User: How can a small helical binder grip a surface where arginines and a glutamate, which need charged or polar partners, lie among hydrophobic side chains and exposed backbone? The target is a SWIM-type domain-containing protein from Chloroflexota, and the minibinder has 82 residues.

Target: MDYGMISKIEKAKIYAEERDRIQFESLRVRIQGDNTEAPHLVSYDNGSWNCDCSFFASRGVCSHTMAMERILANMVEIG

Starting binder: QDEFEFLLENLKNFSSAEDMIDILRVAFRQVVRRAGEMSPEEAEREFAEKVEALAEAAPEYRESVRREGRRFLRALRRRLRQ

Predicted starting complex, target first:
């Protein structure tokens, strides 16, 4: 019996806390809005954010993309 | 009225360094959307002026605003080099 899996579990805790090791290349998420029938689709691709909400269409930034930038702080390019 | 300027006039609604980063994000997107109308040097200067305006308007966050502003400015420069 070796301790290989125990070591990986401990390392996972370390990696999860060391966010600057992590850089997202792309992601797609759905964010449920307050009063919408369907969630908003938010995407990120190497520094470019998009959201299908009308506020993003007009401003290039919205609560959905800003929320994701907070959640992923320092793991995405500024864009 | 300009959205960035409106945010500066309403800073009482904000209470954290993370809020300041969001305000910088708004400024960054404004400059990026207008970047084709000005030289890279003009765009960088406009953004740097917005950083300092926020730092002066929110002195309790001055150092955080300046630090994060430098990060946004580097990103702006990289984007304008293409």
């Amino acid at each position: 019996m070796d301790y290989g899996m125990i070591s990986k579990i401990e390392k996972a805790k370390i990696y999860a806390e060391e966010r600057d090791r992590i850089q997202f290349e792309s992601l797609r998420v759905r964010i449920q809005g307050d009063n919408t029938e369907a969630p908003h689709l938010v995407s990120y691709d190497n520094g470019s954010w998009n959201c299908d909400c009308s506020f993003f269409a007009s401003r290039g930034v919205c609560s959905h993309t800003m929320a994701m930038e907070r959640i992923l702080a320092n793991m995405v390019e500024i864009g | 009225q300009d959205e960035f300027e409106f945010l500066l006039e309403n800073l009482k609604n904000f209470s954290s360094a993370e809020d300041m980063i969001d305000i910088l994000r708004v400024a960054f997107r404004q400059v990026v959307r207008r970047a084709g109308e000005m030289s890279p040097e003009e765009a960088e200067r406009e953004f740097a002026e917005k950083v300092e305006a926020l730092a002066e308007a929110a002195p309790e966050y001055r150092e955080s605003v300046r630090r994060e502003g430098r990060r946004f400015l580097r990103a702006l420069r990289r984007r304008l080099r293409q």

Expert: The starting design answers mainly with its second helix, flanked by contacts from helices 1 and 4. Every structure and binding effect discussed here is computed, not measured. Each variant carries mutations in the binder and is compared with the working design, meaning the best one so far.

User: In helix 2, E18 forms a salt bridge with target R70. What does E18A do?

Expert: It is predicted to be harmless, and the working design stays as it is. Alanine only grazes R70, which suggests that this salt bridge is dispensable.

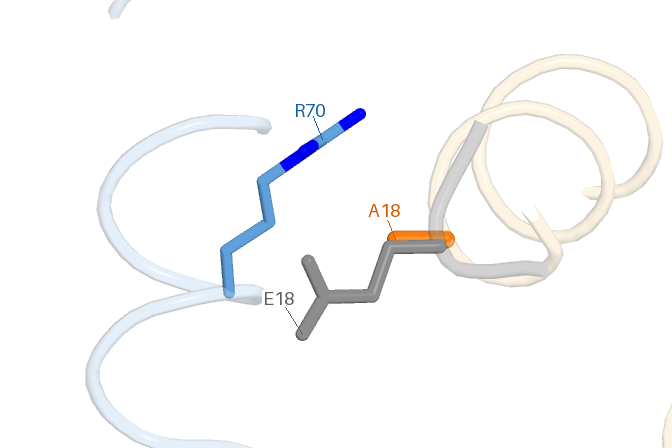
E18A beside target R70, with the old side chain in gray, the new one in orange and target residues in blue. Only one of the repeated predictions is pictured each time, with dashes for its possible hydrogen bonds; the discussion ignores those that don't recur across predictions.

User: On the same helix, D22 touches target M66 and pairs with target R70, while R25 lies against target E69 and pairs with it. What about D22E with R25Y?

Expert: The pair is predicted to be very damaging. No reliable bound arrangement emerges. Lengthening the acid may misplace its charge, and tyrosine cannot replace a salt bridge, but their effects cannot be separated here.

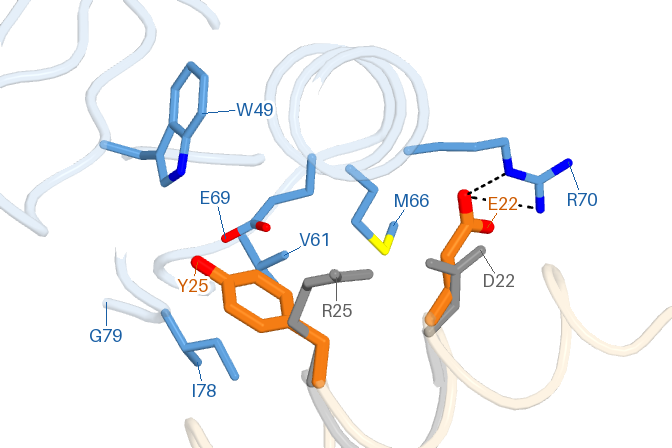
D22E and R25Y with target residues including M66, E69 and R70.

User: In helix 1, E3 rests against target R59 and forms a salt bridge with it. How does E3L fare?

Expert: It is predicted to be tolerated, without a gain. Leucine still touches R59, while binder R29 loses contact with target V61. Nonpolar contact with the arginine's stem may make up for the missing charge pair.

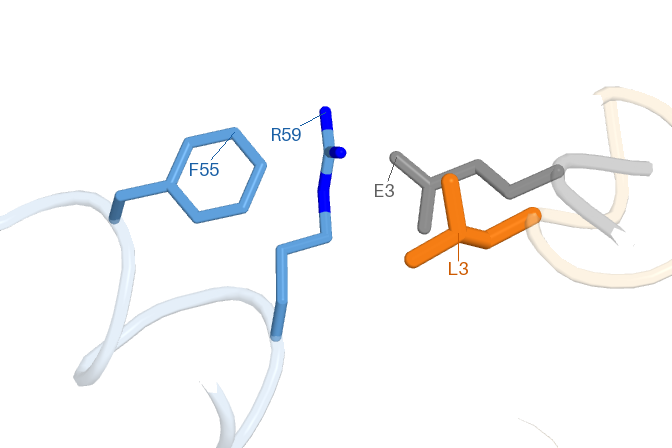
E3L near target F55 and R59.

User: F28 in helix 2 sits against target I78 and G79. And F28M?

Expert: It scores level with the working design and is not kept. Methionine hardly reaches either residue, but binder R71 gains contact with I78, perhaps compensating.

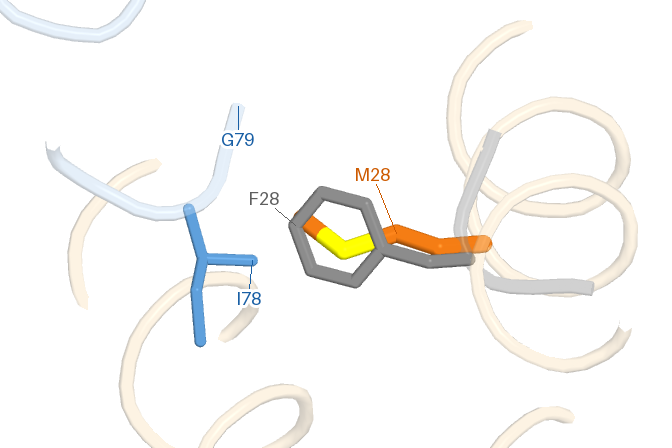
F28M beside target I78 and G79.

User: D19 in helix 2 also pairs with target R70. What happens with D19L?

Expert: The predicted effect is negative. The binder's placement becomes uncertain, plausibly because leucine offers the arginine no countercharge.

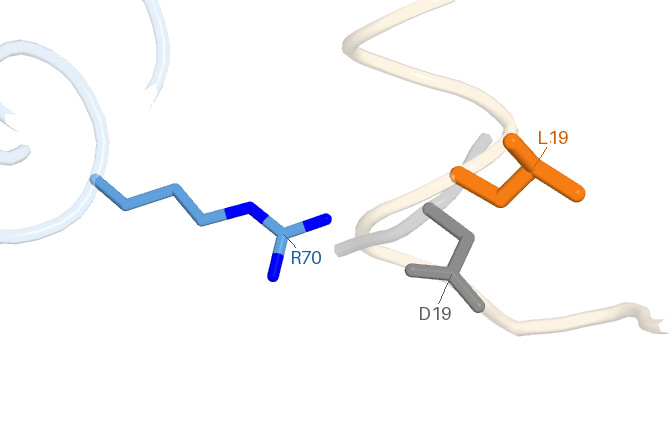
D19L next to target R70.

User: R29 in helix 2 hydrogen-bonds to the target's G60 backbone and touches V61. Suppose R29L comes with F28R, replacing the ring against target I78 and G79?

Expert: That variant scores below the working design. R28 touches G79 and bonds to its backbone but leaves I78, while L29 keeps V61 and loses the G60 bond. The new hydrogen bond apparently fails to cover the losses, though neither mutation can be singled out.

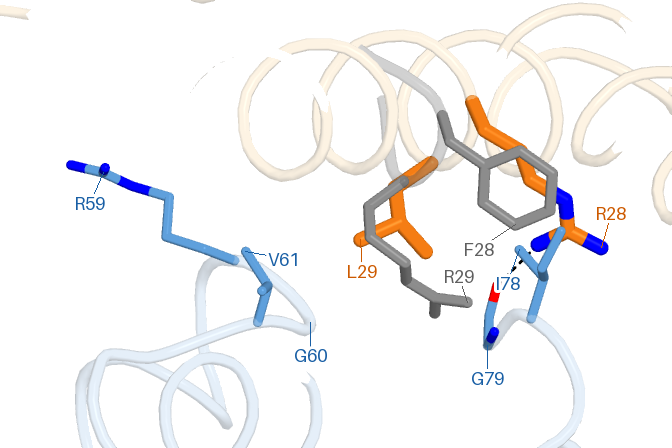
F28R and R29L among target G60, V61, I78 and G79.

User: What about E3R with D22I, changing the acid paired with target R59 and the one against target M66 and R70?

Expert: Together they are predicted to weaken binding greatly. There is no trustworthy pose to inspect. Both salt bridges become impossible, and R3 may also repel the target's R59.

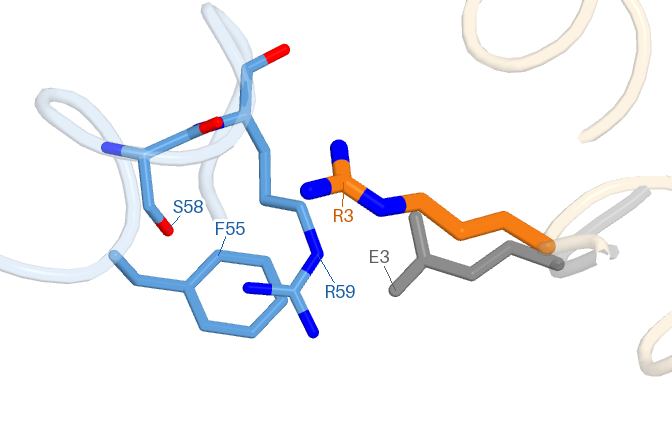
E3R, laid onto the earlier design's pose, near target F55, S58 and R59.

User: And if those partners of target R59 and R70 change through E3Q and D22Y?

Expert: This scores far below the working design, again without a dependable pose. Since position 3 tolerates uncharged leucine, suspicion falls on the bulky tyrosine replacing D22, but that remains an inference.

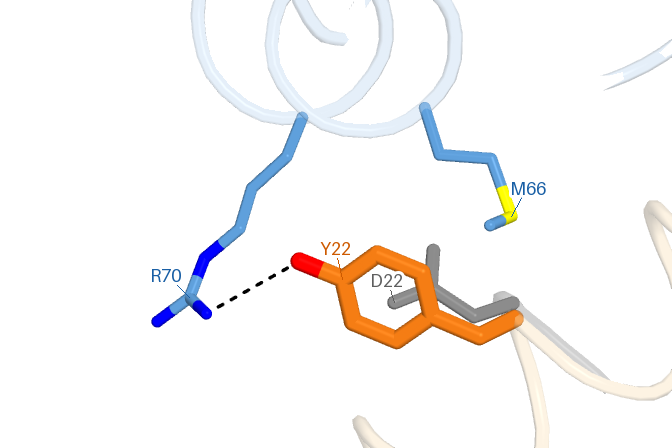
D22Y beside target M66 and R70.

User: How about E3I with R25Y, at the salt bridges to target R59 and E69?

Expert: The combination is predicted to be harmful, and its contacts are uncertain. R25Y seems the likelier cause, because isoleucine resembles the tolerated leucine at position 3, although this variant does not isolate it.

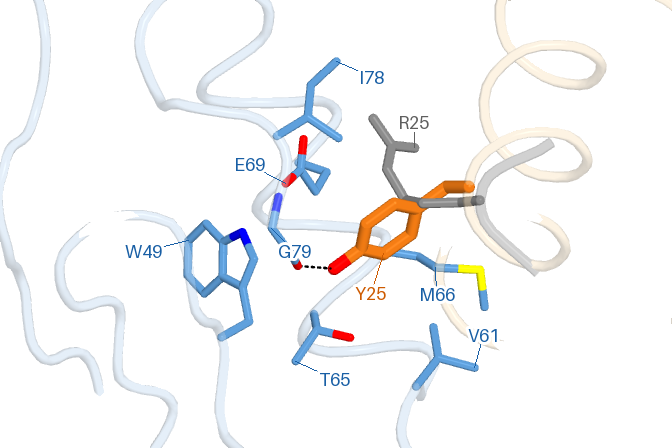
R25Y amid target residues including W49, V61 and E69.

User: Does E18D, which shortens an acid paired with target R70, change anything?

Expert: The predicted effect is neutral, so it is not adopted. D18 scarcely meets R70, and binder R71 picks up target I78. As with alanine, the bridge from position 18 seems to matter little.

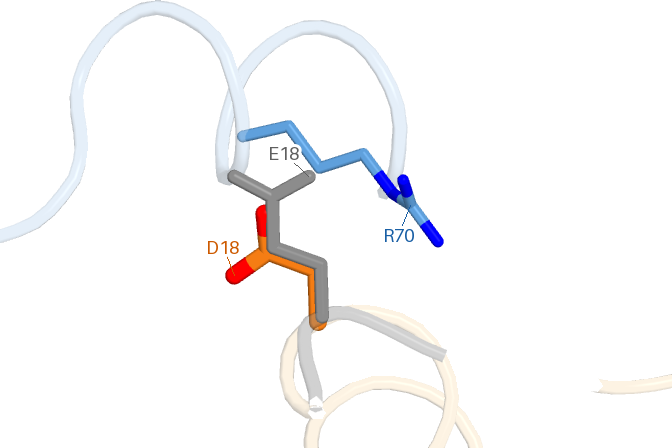
E18D near target R70.

User: D19E lengthens the neighboring partner of target R70. What follows?

Expert: It is predicted to weaken binding. E19 only brushes R70, and binder R29 loses target V61. The charge is unchanged, so the salt bridge probably depends on aspartate's shorter reach.

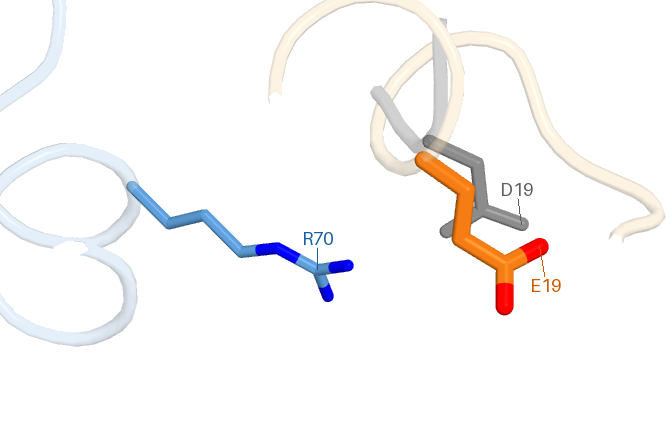
D19E beside target R70.

User: And E3D, shortening the acid that pairs with target R59?

Expert: This is predicted to be advantageous, and E3D enters the working design. D3 keeps both the close contact and the salt bridge with R59, while binder R29 loses target V61. A shorter side chain may sacrifice less freedom on pairing, but the contacts alone do not explain the gain.

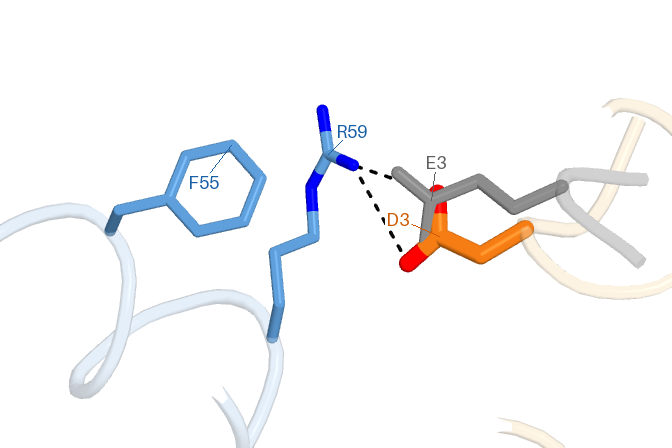
E3D with target F55 and R59.

User: What does D19W do in place of the aspartate bridging to target R70?

Expert: It is predicted to be very harmful. Tryptophan finds no lasting contact with the target, so the salt bridge is apparently surrendered for nothing.

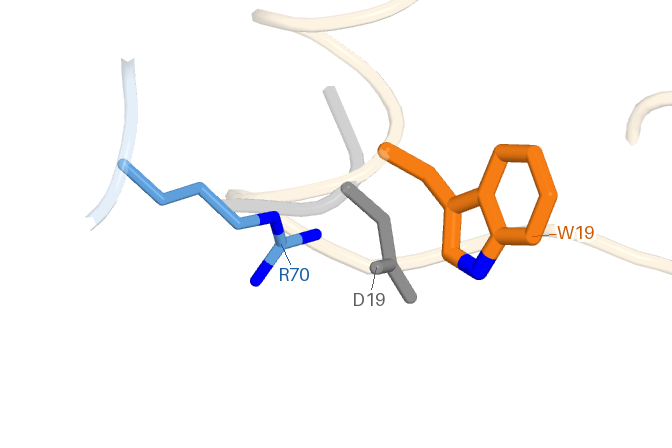
D19W near target R70.

User: In the working design, R29 now hydrogen-bonds to the target backbone at G60 and G79. What about R29M?

Expert: It is predicted to strengthen binding and is carried forward with E3D. Methionine gives up those bonds and nestles against G60. Binder R78 gains a hydrogen bond to the target's I78 backbone, while binder R25 and F28 lose their packing against target E69 and I78, respectively. A flexible, uncharged side chain may suit a spot so near target R59 and let the interface resettle.

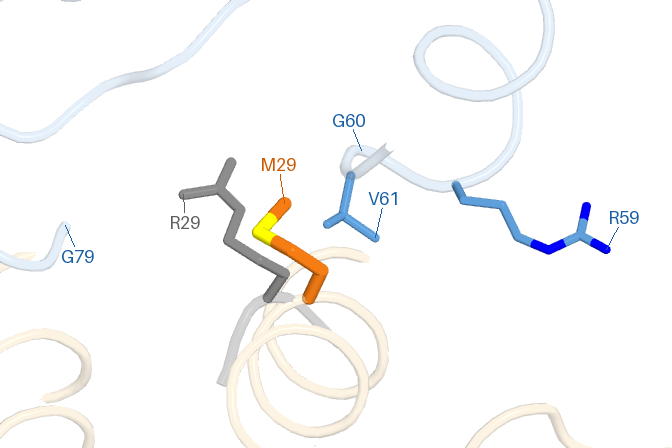
R29M among target R59, G60, V61 and G79.

User: E18 now only skims target R70. How does E18L fare?

Expert: It is predicted to be tolerated, but is not kept. Leucine leans on R70, and binder R78 forms a salt bridge with target E77. These contacts seem to add little here.

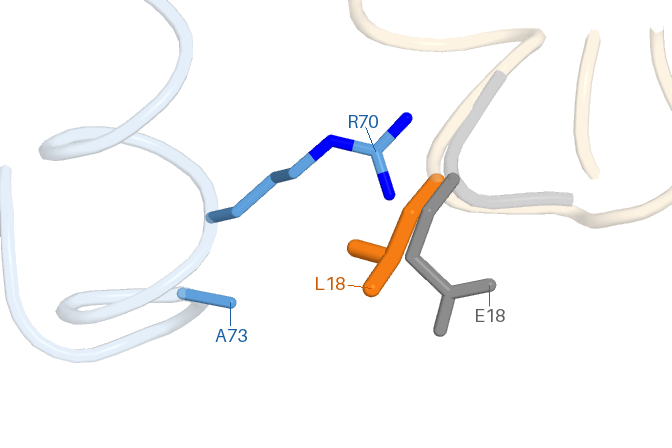
E18L beside target R70 and A73.

User: R25 currently touches target V61, pairs with E69 and bonds to the G79 backbone. What happens with R25L?

Expert: The predicted effect is strongly negative. No convincing pose remains. Leucine can supply neither the salt bridge nor the hydrogen bond, so arginine's long, charged side chain is probably needed, which also fits both R25Y variants.

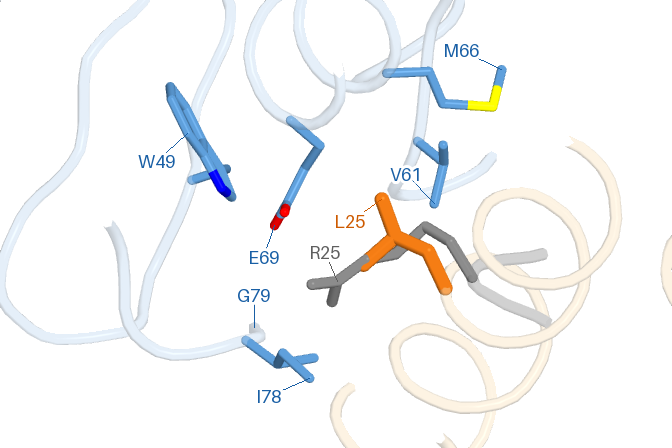
R25L with target residues including V61, E69 and G79.

User: And E18M, at the glutamate that just reaches target R70?

Expert: It scores about the same, leaving the working design unchanged. Methionine lies against R70, but as with leucine, nonpolar contact here appears to bring no net benefit.

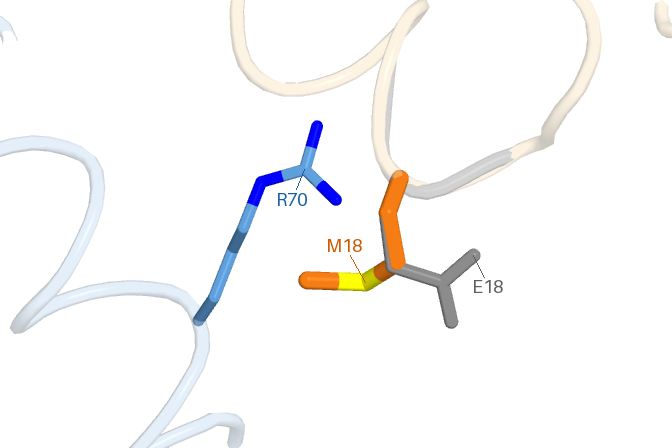
E18M next to target R70.

User: R71 in helix 4 now rests on target I78. What if R71K accompanies E18A, at that glancing contact with target R70?

Expert: The pair is predicted to be helpful, and both mutations are kept. A18 still only grazes R70, and K71 stays on I78. Binder A75 gains contact with target G79, and binder R78 pairs with target E77, so helix 4 may sit more snugly. E18A alone is neutral in the starting design, which hints at a role for R71K, but the background differs and the credit belongs to the pair.

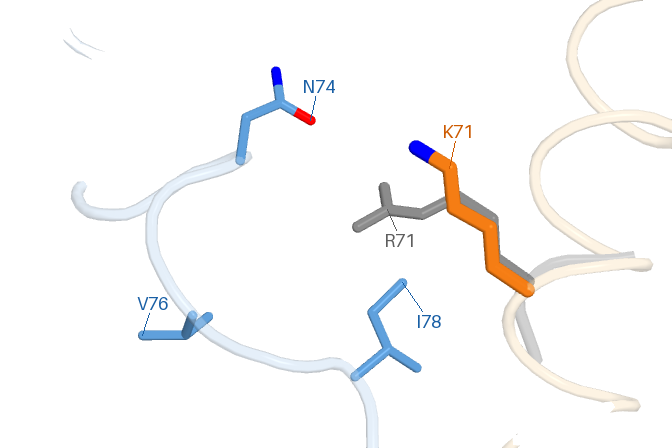
R71K near target N74, V76 and I78.

User: Which design comes out best overall?

Expert: The one carrying E3D, E18A, R29M and R71K. It scores far above the start, and its interface is predicted with confidence.

Final binder: QDDFEFLLENLKNFSSAADMIDILRVAFMQVVRRAGEMSPEEAEREFAEKVEALAEAAPEYRESVRREGRKFLRALRRRLRQ

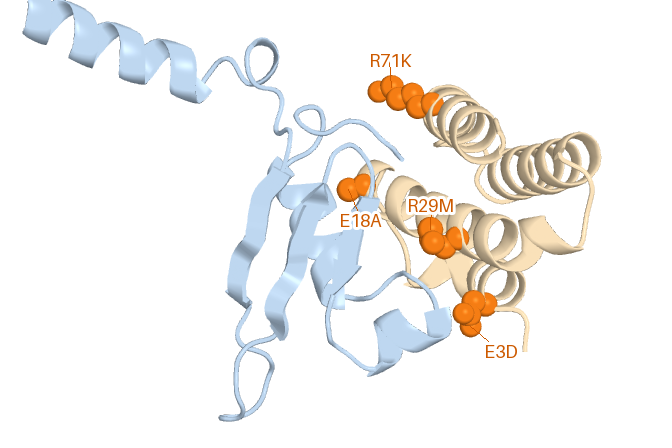
The whole final complex, with the target in pale blue, the binder in pale orange and side chains that differ from the start as orange spheres.

User: What does this target want from a binder?

Expert: The predictions favor closely matched charges on helix 2: aspartates at 19 and 22 facing target R70, with D22 also against target M66, and arginine at 25 reaching target E69, V61 and the G79 backbone. The case for D22 is less direct, since it changes only alongside other mutations. Opposite target R59, position 3 does best with aspartate, although leucine is tolerated.

Around these charges, the predictions favor methionine at 29 against target G60 and accept phenylalanine or methionine at 28. Binder R33 contacts target R59 and the backbone of A57 and S58, while binder K71, F72, A75 and R78 gather around the target's tail from E77 to G79. The importance of R33, F72, A75 and R78 is untested. Position 18 accepts small, acidic or hydrophobic side chains.

The changes to avoid, by these predictions, are lengthening D19 or making it hydrophobic, replacing R25 with an uncharged residue, combining F28R with R29L and, probably, replacing D22.